Mutations in a minibinder against elongation factor P

The target was elongation factor P from the Terrabacteria group.

Target sequence: MINVTELRPGNYFTEAGEIYNVLDILLNKTAMRKMIAKLKVKNVRTGAITEQTYNSGYQIDRISISKHKMTYLYDSGDFLVFMNTETFEQVELSKESLTWELNFIVPNSEVEMAGYEGEIFGITLAPKVALKITECAPGVKGNTVQNATKDAIVETGLRVSVPLFIEEGEVIMVKTTDGSYDGRA

Starting binder sequence: DKITLKEIRKIFAAIERYLGRSSPDLEEAKDAEGDYRAMLILLVRDLNKIKDPELKEEAREVARRLYKQQ

Modelled complex:
Amino acid sequence: MINVTELRPGNYFTEAGEIYNVLDILLNKTAMRKMIAKLKVKNVRTGAITEQTYNSGYQIDRISISKHKMTYLYDSGDFLVFMNTETFEQVELSKESLTWELNFIVPNSEVEMAGYEGEIFGITLAPKVALKITECAPGVKGNTVQNATKDAIVETGLRVSVPLFIEEGEVIMVKTTDGSYDGRA
Amino acid sequence: DKITLKEIRKIFAAIERYLGRSSPDLEEAKDAEGDYRAMLILLVRDLNKIKDPELKEEAREVARRLYKQQ
């Protein structure tokens, strides 16, 4: 256990049976000479982002997450099935828990997953991923102010605005934070 | 260095004896001929069912070789 003021962005901790990822920490002094820590945290199971406030000196269980190299094998309907590339054991994650991540993973691709004490709770997306364009967006009626971009659909189904020179079948880089075009692969 | 169909059949036969019955998915993989990804998927499913540590490690090694061939 550590003092809550030792937490840094990117750290993980457990509290009341939940696992949180620290997104930010702000330390404020009160009029009573006590420091308080305001944490912006993400619940790793639900994805909910909340603020939690603690007095300085509050003891918290900082944890080390395990990183696991996985490959996405197949979609089983309600679950996506992954294989650990070191142990070759399968892991299933609910498709509902991965709605954003599904835009960036393709079968047979490698992903990194985060775990703690035998629980795998999420996928860590690379900042950019290479995705193949399967169709260019249809023409937009009346869109003549700027012909610098057009809509495209990539192999995951994600819609991405791309420069006009991009053609169907090309592989592009896409930022996983917002789904935006980041150049040719 | 490529894993052979003989080696793949050997491990599936051993798993079949251990589990006490034919794997119906193995025959589908054979019909797909040379589809090592399908064989990898089938092997990984069976790997979860193996409690014998020696057989499990043997199966894991075959899975590793199949994965590297993709």

All structures and effects on binding described here were computed rather than measured, and are at best reasonable guesses.

The first mutant changed A to D at position 13 of the starting binder, which served as the initial reference. A13, in helix 1, had no lasting contact with the target. Predicted binding was essentially unchanged, and the mutation was not kept. The aspartate made no steady contact either, so the added charge was probably too far from the interface to matter.

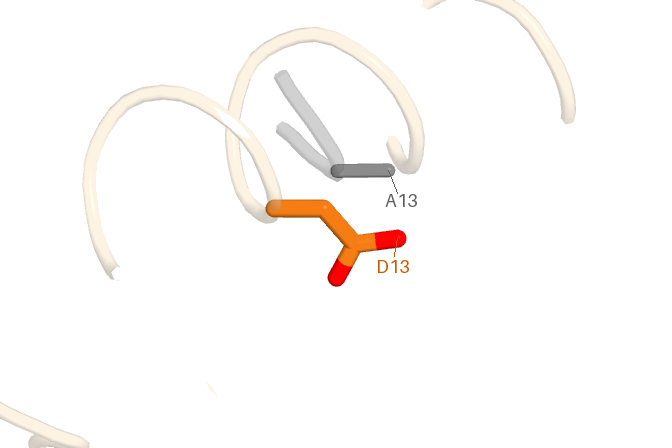
A to D at binder position 13, with the old side chain gray and the new one orange; target residues, blue in other close-ups, are too distant to appear. In every panel, a dashed line is a polar contact in that particular model; the description keeps to bonds found in a majority of the models.

The second mutant combined R to K at position 37 and N to H at 48, in helix 3, with K to E at 56 and R to E at 60, in helix 4. Binder R37 had hydrogen-bonded to target N108 and the backbone of Y72 and L73, while N48 grazed target E89 and Q90. K56 and R60 had formed salt bridges with target E89, and R60 also contacted target T87 and F88. This mutant ranked far worse and was dropped. It could not be placed reliably on the target. Two new acids near target E89 may have been repelled, although no single mutation could be blamed.

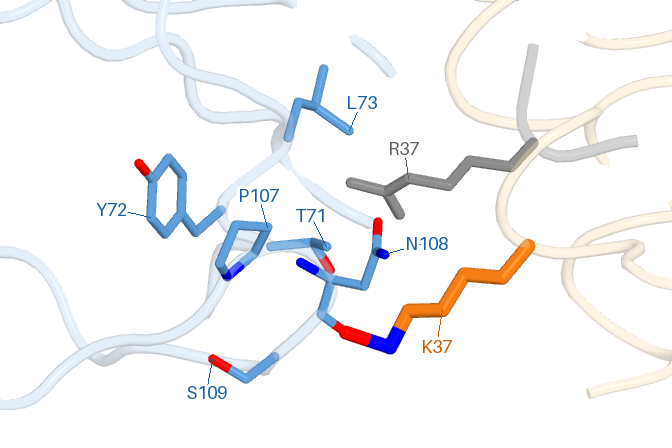
R to K at binder position 37, with target Y72, L73, P107 and N108.

Next came L to R at position 47, in helix 3, where the leucine had rested against target F88. Predicted binding was sharply reduced, and the reference stood. No dependable binding arrangement emerged. In this background, a charged side chain may have been a poor replacement for a nonpolar one beside the aromatic ring.

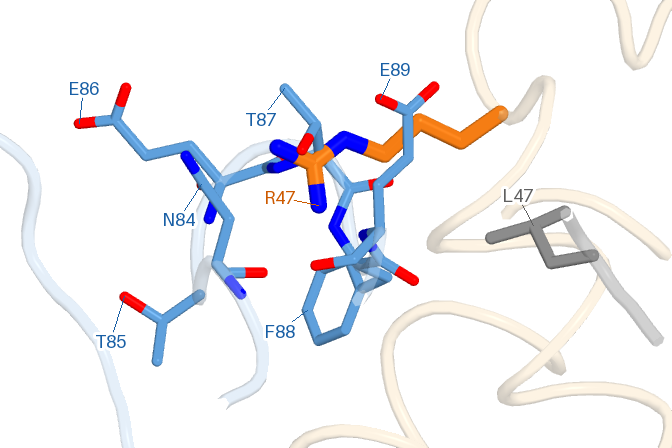
L to R at binder position 47, with target T87, F88 and E89.

R to I at position 60 replaced the helix 4 arginine that lay against target T87 and F88, hydrogen-bonded to the T87 backbone and paired with E89. The mutant ranked about the same and was not adopted. Isoleucine only brushed target T87 and F88. The arginine's polar bonds apparently added little on balance, as can happen at exposed sites where water competes for the same groups.

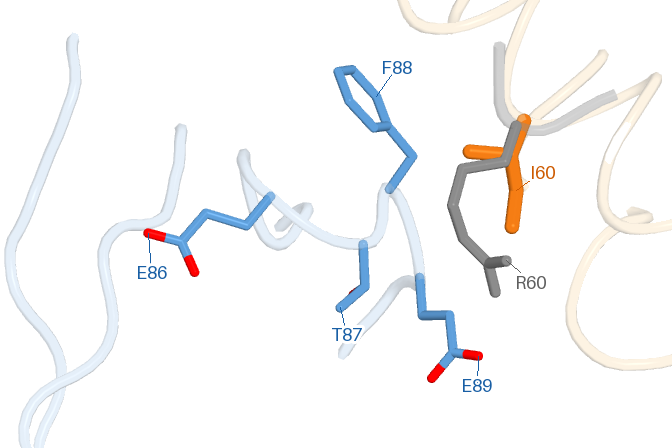
R to I at binder position 60, with target E86, T87, F88 and E89.

R to F at position 37 replaced the helix 3 arginine that hydrogen-bonded to target N108 and the backbone of Y72 and L73. This mutant ranked better and became the reference. The phenyl ring lay against target L73, P107 and N108, and binder R45 gained close contact with target Y74. Covering the nonpolar leucine and proline was probably worth more than the lost hydrogen bonds.

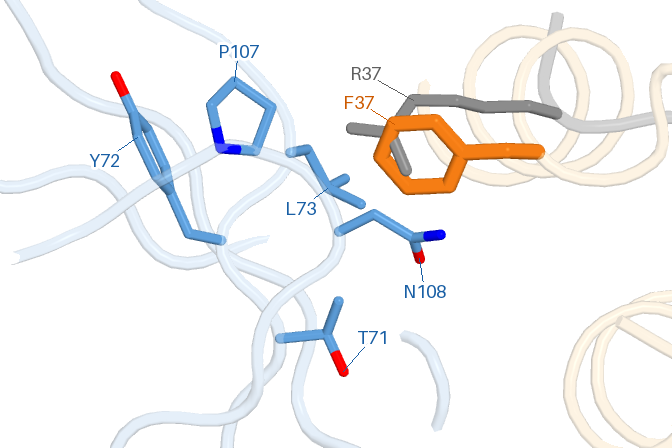
R to F at binder position 37, with target Y72, L73, P107 and N108.

The following mutant carried N to Q at position 48, A to Y at 63 and Q to P at 70. Binder N48 had skimmed target E89 and Q90, A63 in helix 4 had sat against target F88, and the terminal Q70 had hydrogen-bonded to target N108. It ranked far worse and was discarded. The modelled complex was too uncertain to give contacts. Tyrosine may have been too bulky beside target F88, and proline lacks glutamine's hydrogen-bonding side chain, but these effects were not separated.

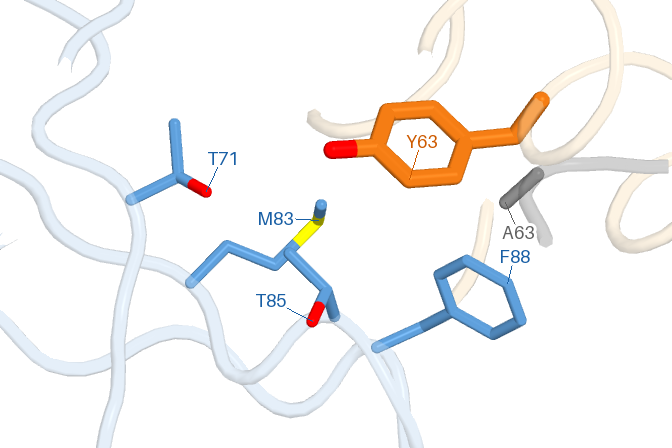
A to Y at binder position 63, with target T71, M83, T85 and F88.

F to Y at position 37 added a hydroxyl to the ring that covered target L73, P107 and N108. Predicted binding was reduced, so F37 stayed. Tyrosine hydrogen-bonded to the backbone of target Y72, L73 and N108 but no longer touched P107. Binder L47 gained contact with target E89, while R45 lost its packing against target Y74 and Q70 its bond to target N108. As with arginine, polar bonds here seemed a poor trade for covering the proline.

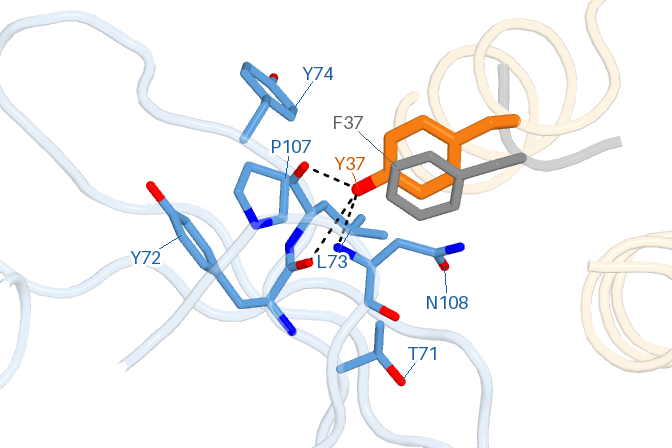
F to Y at binder position 37, with target Y72, L73, Y74, P107 and N108.

A to R at position 63 altered only the small helix 4 residue facing target F88. The mutant ranked far below the reference and was set aside. With no trustworthy placement of the binder, the cause was uncertain, but the helix probably lay too close to the target to admit a long, charged side chain.

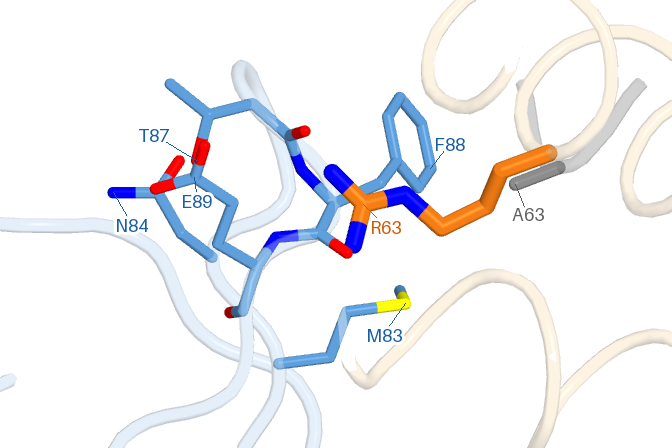
A to R at binder position 63, with target M83, T87, F88 and E89.

Another mutant joined I to V at position 41, L to R at 47, R to K at 64 and Q to S at 69. In helix 3, I41 had touched target L73 and Y74, and L47 target F88. In helix 4, R64 had also met target F88, while Q69 had no regular partner. Predicted binding improved, and all four mutations entered the reference.

V41 and K64 kept their predecessors' partners, whereas R47 formed a salt bridge with target E89 and a hydrogen bond with Q90. Binder L40 gained contact with target L73, and R60 shifted its packing from target T87 to E89. Binder V44 lost touch with target M83, and R45 lost its hydrogen bond to target Y74. The new bonds of R47 plausibly helped, yet the same mutation alone had ranked far worse in the starting binder. Its effect presumably depended on F37 or the accompanying mutations.

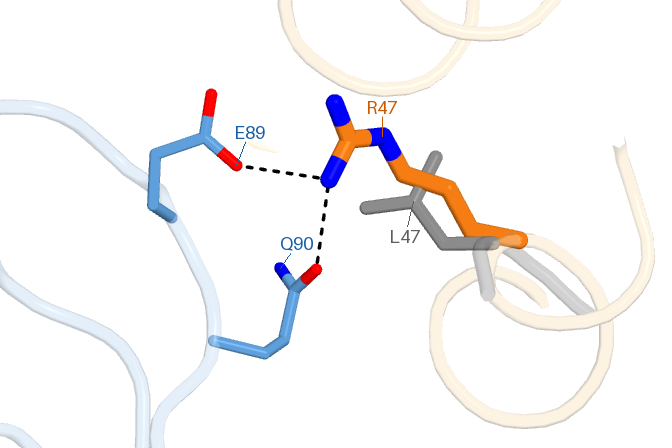
L to R at binder position 47, with target E89 and Q90.

R to K at position 60, Y to F at 67 and Q to T at 70 were then made together. R60 had bonded to the target's T87 backbone and touched F88 and E89. Y67, in helix 4, had nestled among target T71, M83, T85 and F88 and hydrogen-bonded to E110, while Q70 bonded to target N108. Predicted binding was greatly reduced, and the reference was retained. No reliable complex was obtained. Since position 60 had earlier tolerated isoleucine, losing the tyrosine hydroxyl or shortening residue 70 seemed the likelier cause, though neither was tested alone.

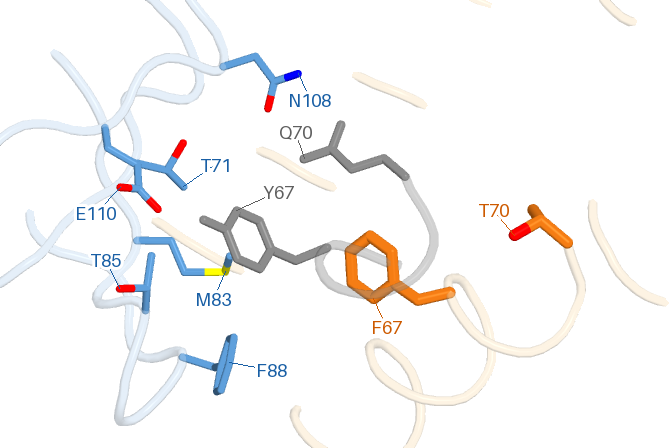
Y to F at binder position 67 and Q to T at 70, with target T71, M83, T85, F88, N108 and E110.

K to Y at position 64 exchanged a helix 4 lysine that lay along target F88. The mutant ranked worse, and lysine was kept. Tyrosine still met target F88, and binder V44 and A63 gained contact with target M83 and F88, respectively. However, binder L40 left target L73, and R47 and R60 lost their hydrogen bonds to target Q90 and T87. The rigid ring may have nudged the binder into a less favorable fit.

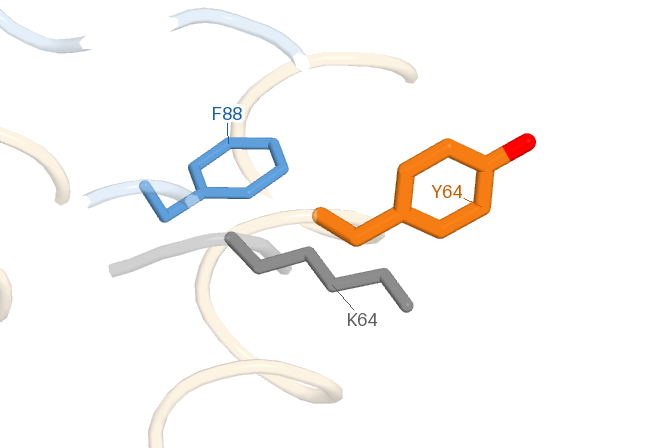
K to Y at binder position 64, with target F88.

R to K at position 45 changed the helix 3 residue leaning on target Y74. Predicted binding stayed about level, and the reference was not replaced. Lysine met the same ring, suggesting that either long, positively charged side chain could serve.

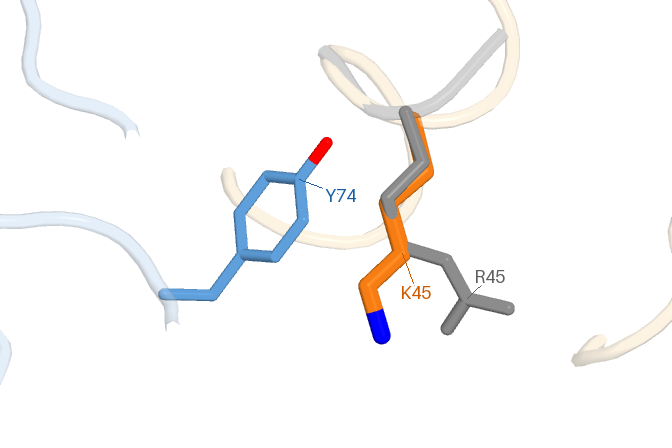
R to K at binder position 45, with target Y74.

The next mutant had F to A at position 37, V to Y at 44, R to N at 60 and Q to S at 70. F37 had covered target L73, P107 and N108, and V44, in helix 3, had met target L73 and Q90. R60 had contacted target T87 through E89, and Q70 target N108. The combination ranked far worse and was abandoned. Its position on the target was unresolved. Removing the ring at 37 while crowding another into position 44 could have spoiled the fit around target L73.

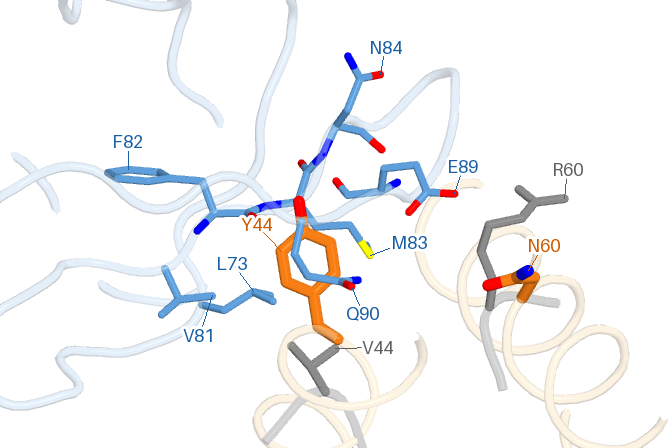
V to Y at binder position 44 and R to N at 60, with target L73, V81, M83, E89 and Q90.

F to R at position 37 was tried with L to M at 40, K to Q at 64 and K to Q at 68. In helix 3, F37 had lain over target L73, P107 and N108, and L40 over target L73 and M83. In helix 4, K64 had touched target F88, which K68 only just reached. Predicted binding fell steeply, and none of these was kept. The binder had no convincing placement. Undoing the earlier gain at 37 probably contributed, but the share of the other mutations was unknown.

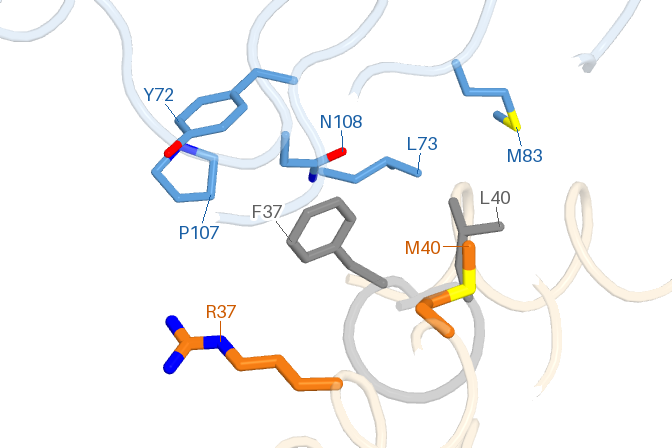
F to R at binder position 37 and L to M at 40, with target Y72, L73, M83, P107 and N108.

A further mutant combined E to Y at position 16, P to K at 24, A to L at 38 and K to R at 64. The first three sites, in helices 1, 2 and 3, had no persistent target contact, while K64 adjoined target F88. It ranked far worse, leaving the reference in place. R64 still met target F88, and the other new residues found no steady partner. Binder V44 regained target M83, but L40 lost target L73, R47 its bond to target Q90, and R60 its packing against target E89. These shifts did not readily explain so large a drop.

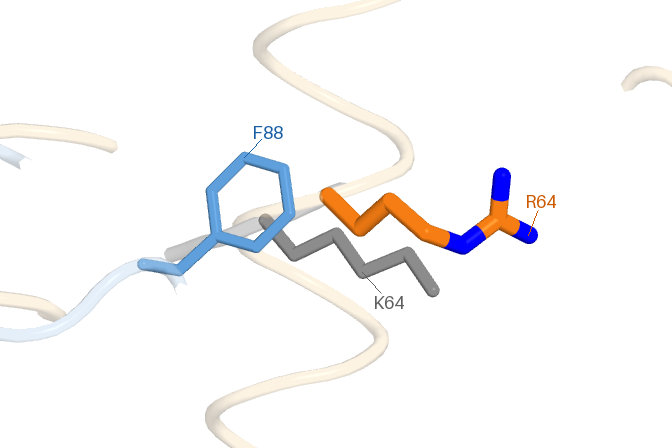
K to R at binder position 64, with target F88.

F to Q at position 37 was combined with N to H at 48, A to L at 63 and K to R at 64. F37 had covered target L73, P107 and N108, and K64 had met target F88. N48 had lightly contacted target Q90 and E92, and A63 target M83. Predicted binding was much reduced, and the mutant was dropped. New contacts could not be assigned reliably. Loss of the ring at 37 and added bulk at 63 were both plausible causes.

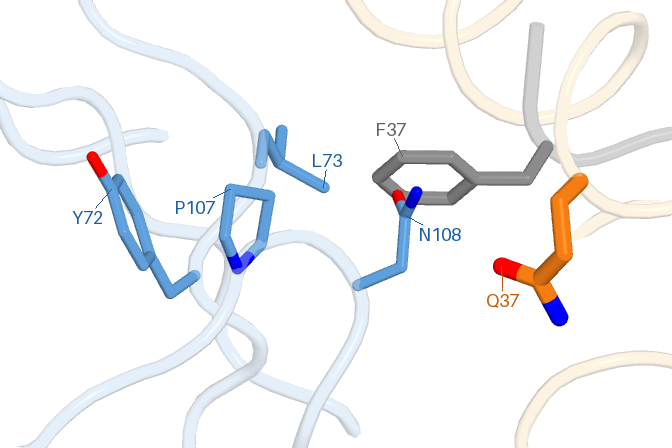
F to Q at binder position 37, with target Y72, L73, P107 and N108.

D to K at position 31 was made alongside R to K at 45 and N to A at 48. D31, in helix 2, had no stable target contact, R45 had rested on target Y74, and N48 had grazed target Q90 and E92. This mutant ranked better and became the reference. K45 stayed against target Y74, while K31 and A48 had no steady partners, so the contacts did not explain the gain. Because lysine at 45 had been neutral alone, the other mutations may have mattered more, perhaps through overall charge or alanine's preference for helices.

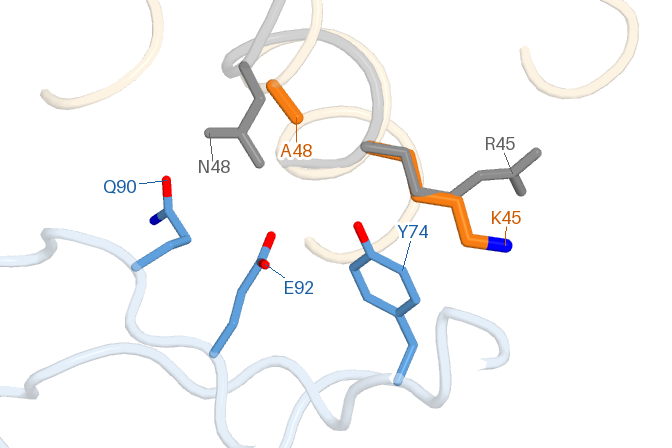
R to K at binder position 45 and N to A at 48, with target Y74, Q90 and E92.

That mutant was the best overall and ranked far better than the starting binder, with a confidently predicted interface. It carried the new residues K31, F37, V41, K45, R47, A48, K64 and S69.

Final binder sequence: DKITLKEIRKIFAAIERYLGRSSPDLEEAKKAEGDYFAMLVLLVKDRAKIKDPELKEEAREVAKRLYKSQ

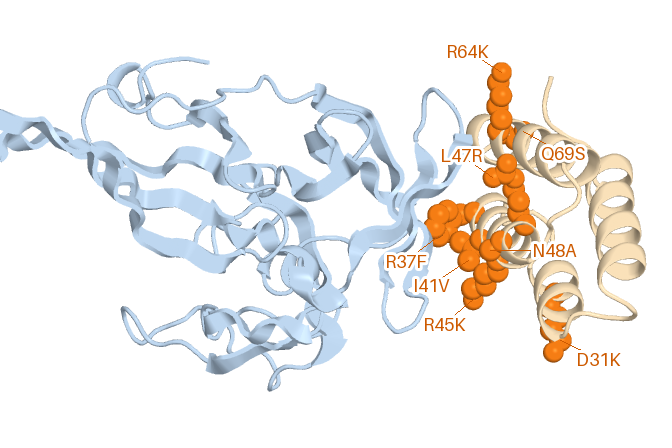
The final complex, with the target pale blue, the binder pale orange and the side chains that differ from the start as orange spheres.

Overall, the predictions favored a nonpolar face on binder helix 3, with L40, V41 and V44 covering the target's strands around L73, Y74 and M83. The clearest single preference was at binder position 37, where phenylalanine over target L73 and P107 outranked arginine and tyrosine despite their hydrogen bonds. Lysine or arginine at 45 suited target Y74. Arginine at 47 paired with target E89 and Q90, but was favored only in company with other mutations.

On helix 4, the favored designs surrounded target F88 with binder R60, K64 and Y67, kept a small alanine at 63, and ended in a Q70 that bonded to target N108. Position 60 tolerated isoleucine in the starting binder, and the case for Y67 and Q70 rested on their contacts and on combined mutations. The predictions argued against polar replacements at 37, tyrosine at 64 and large side chains at 63, and less certainly against bulk at 44 or new acidic residues facing target E89.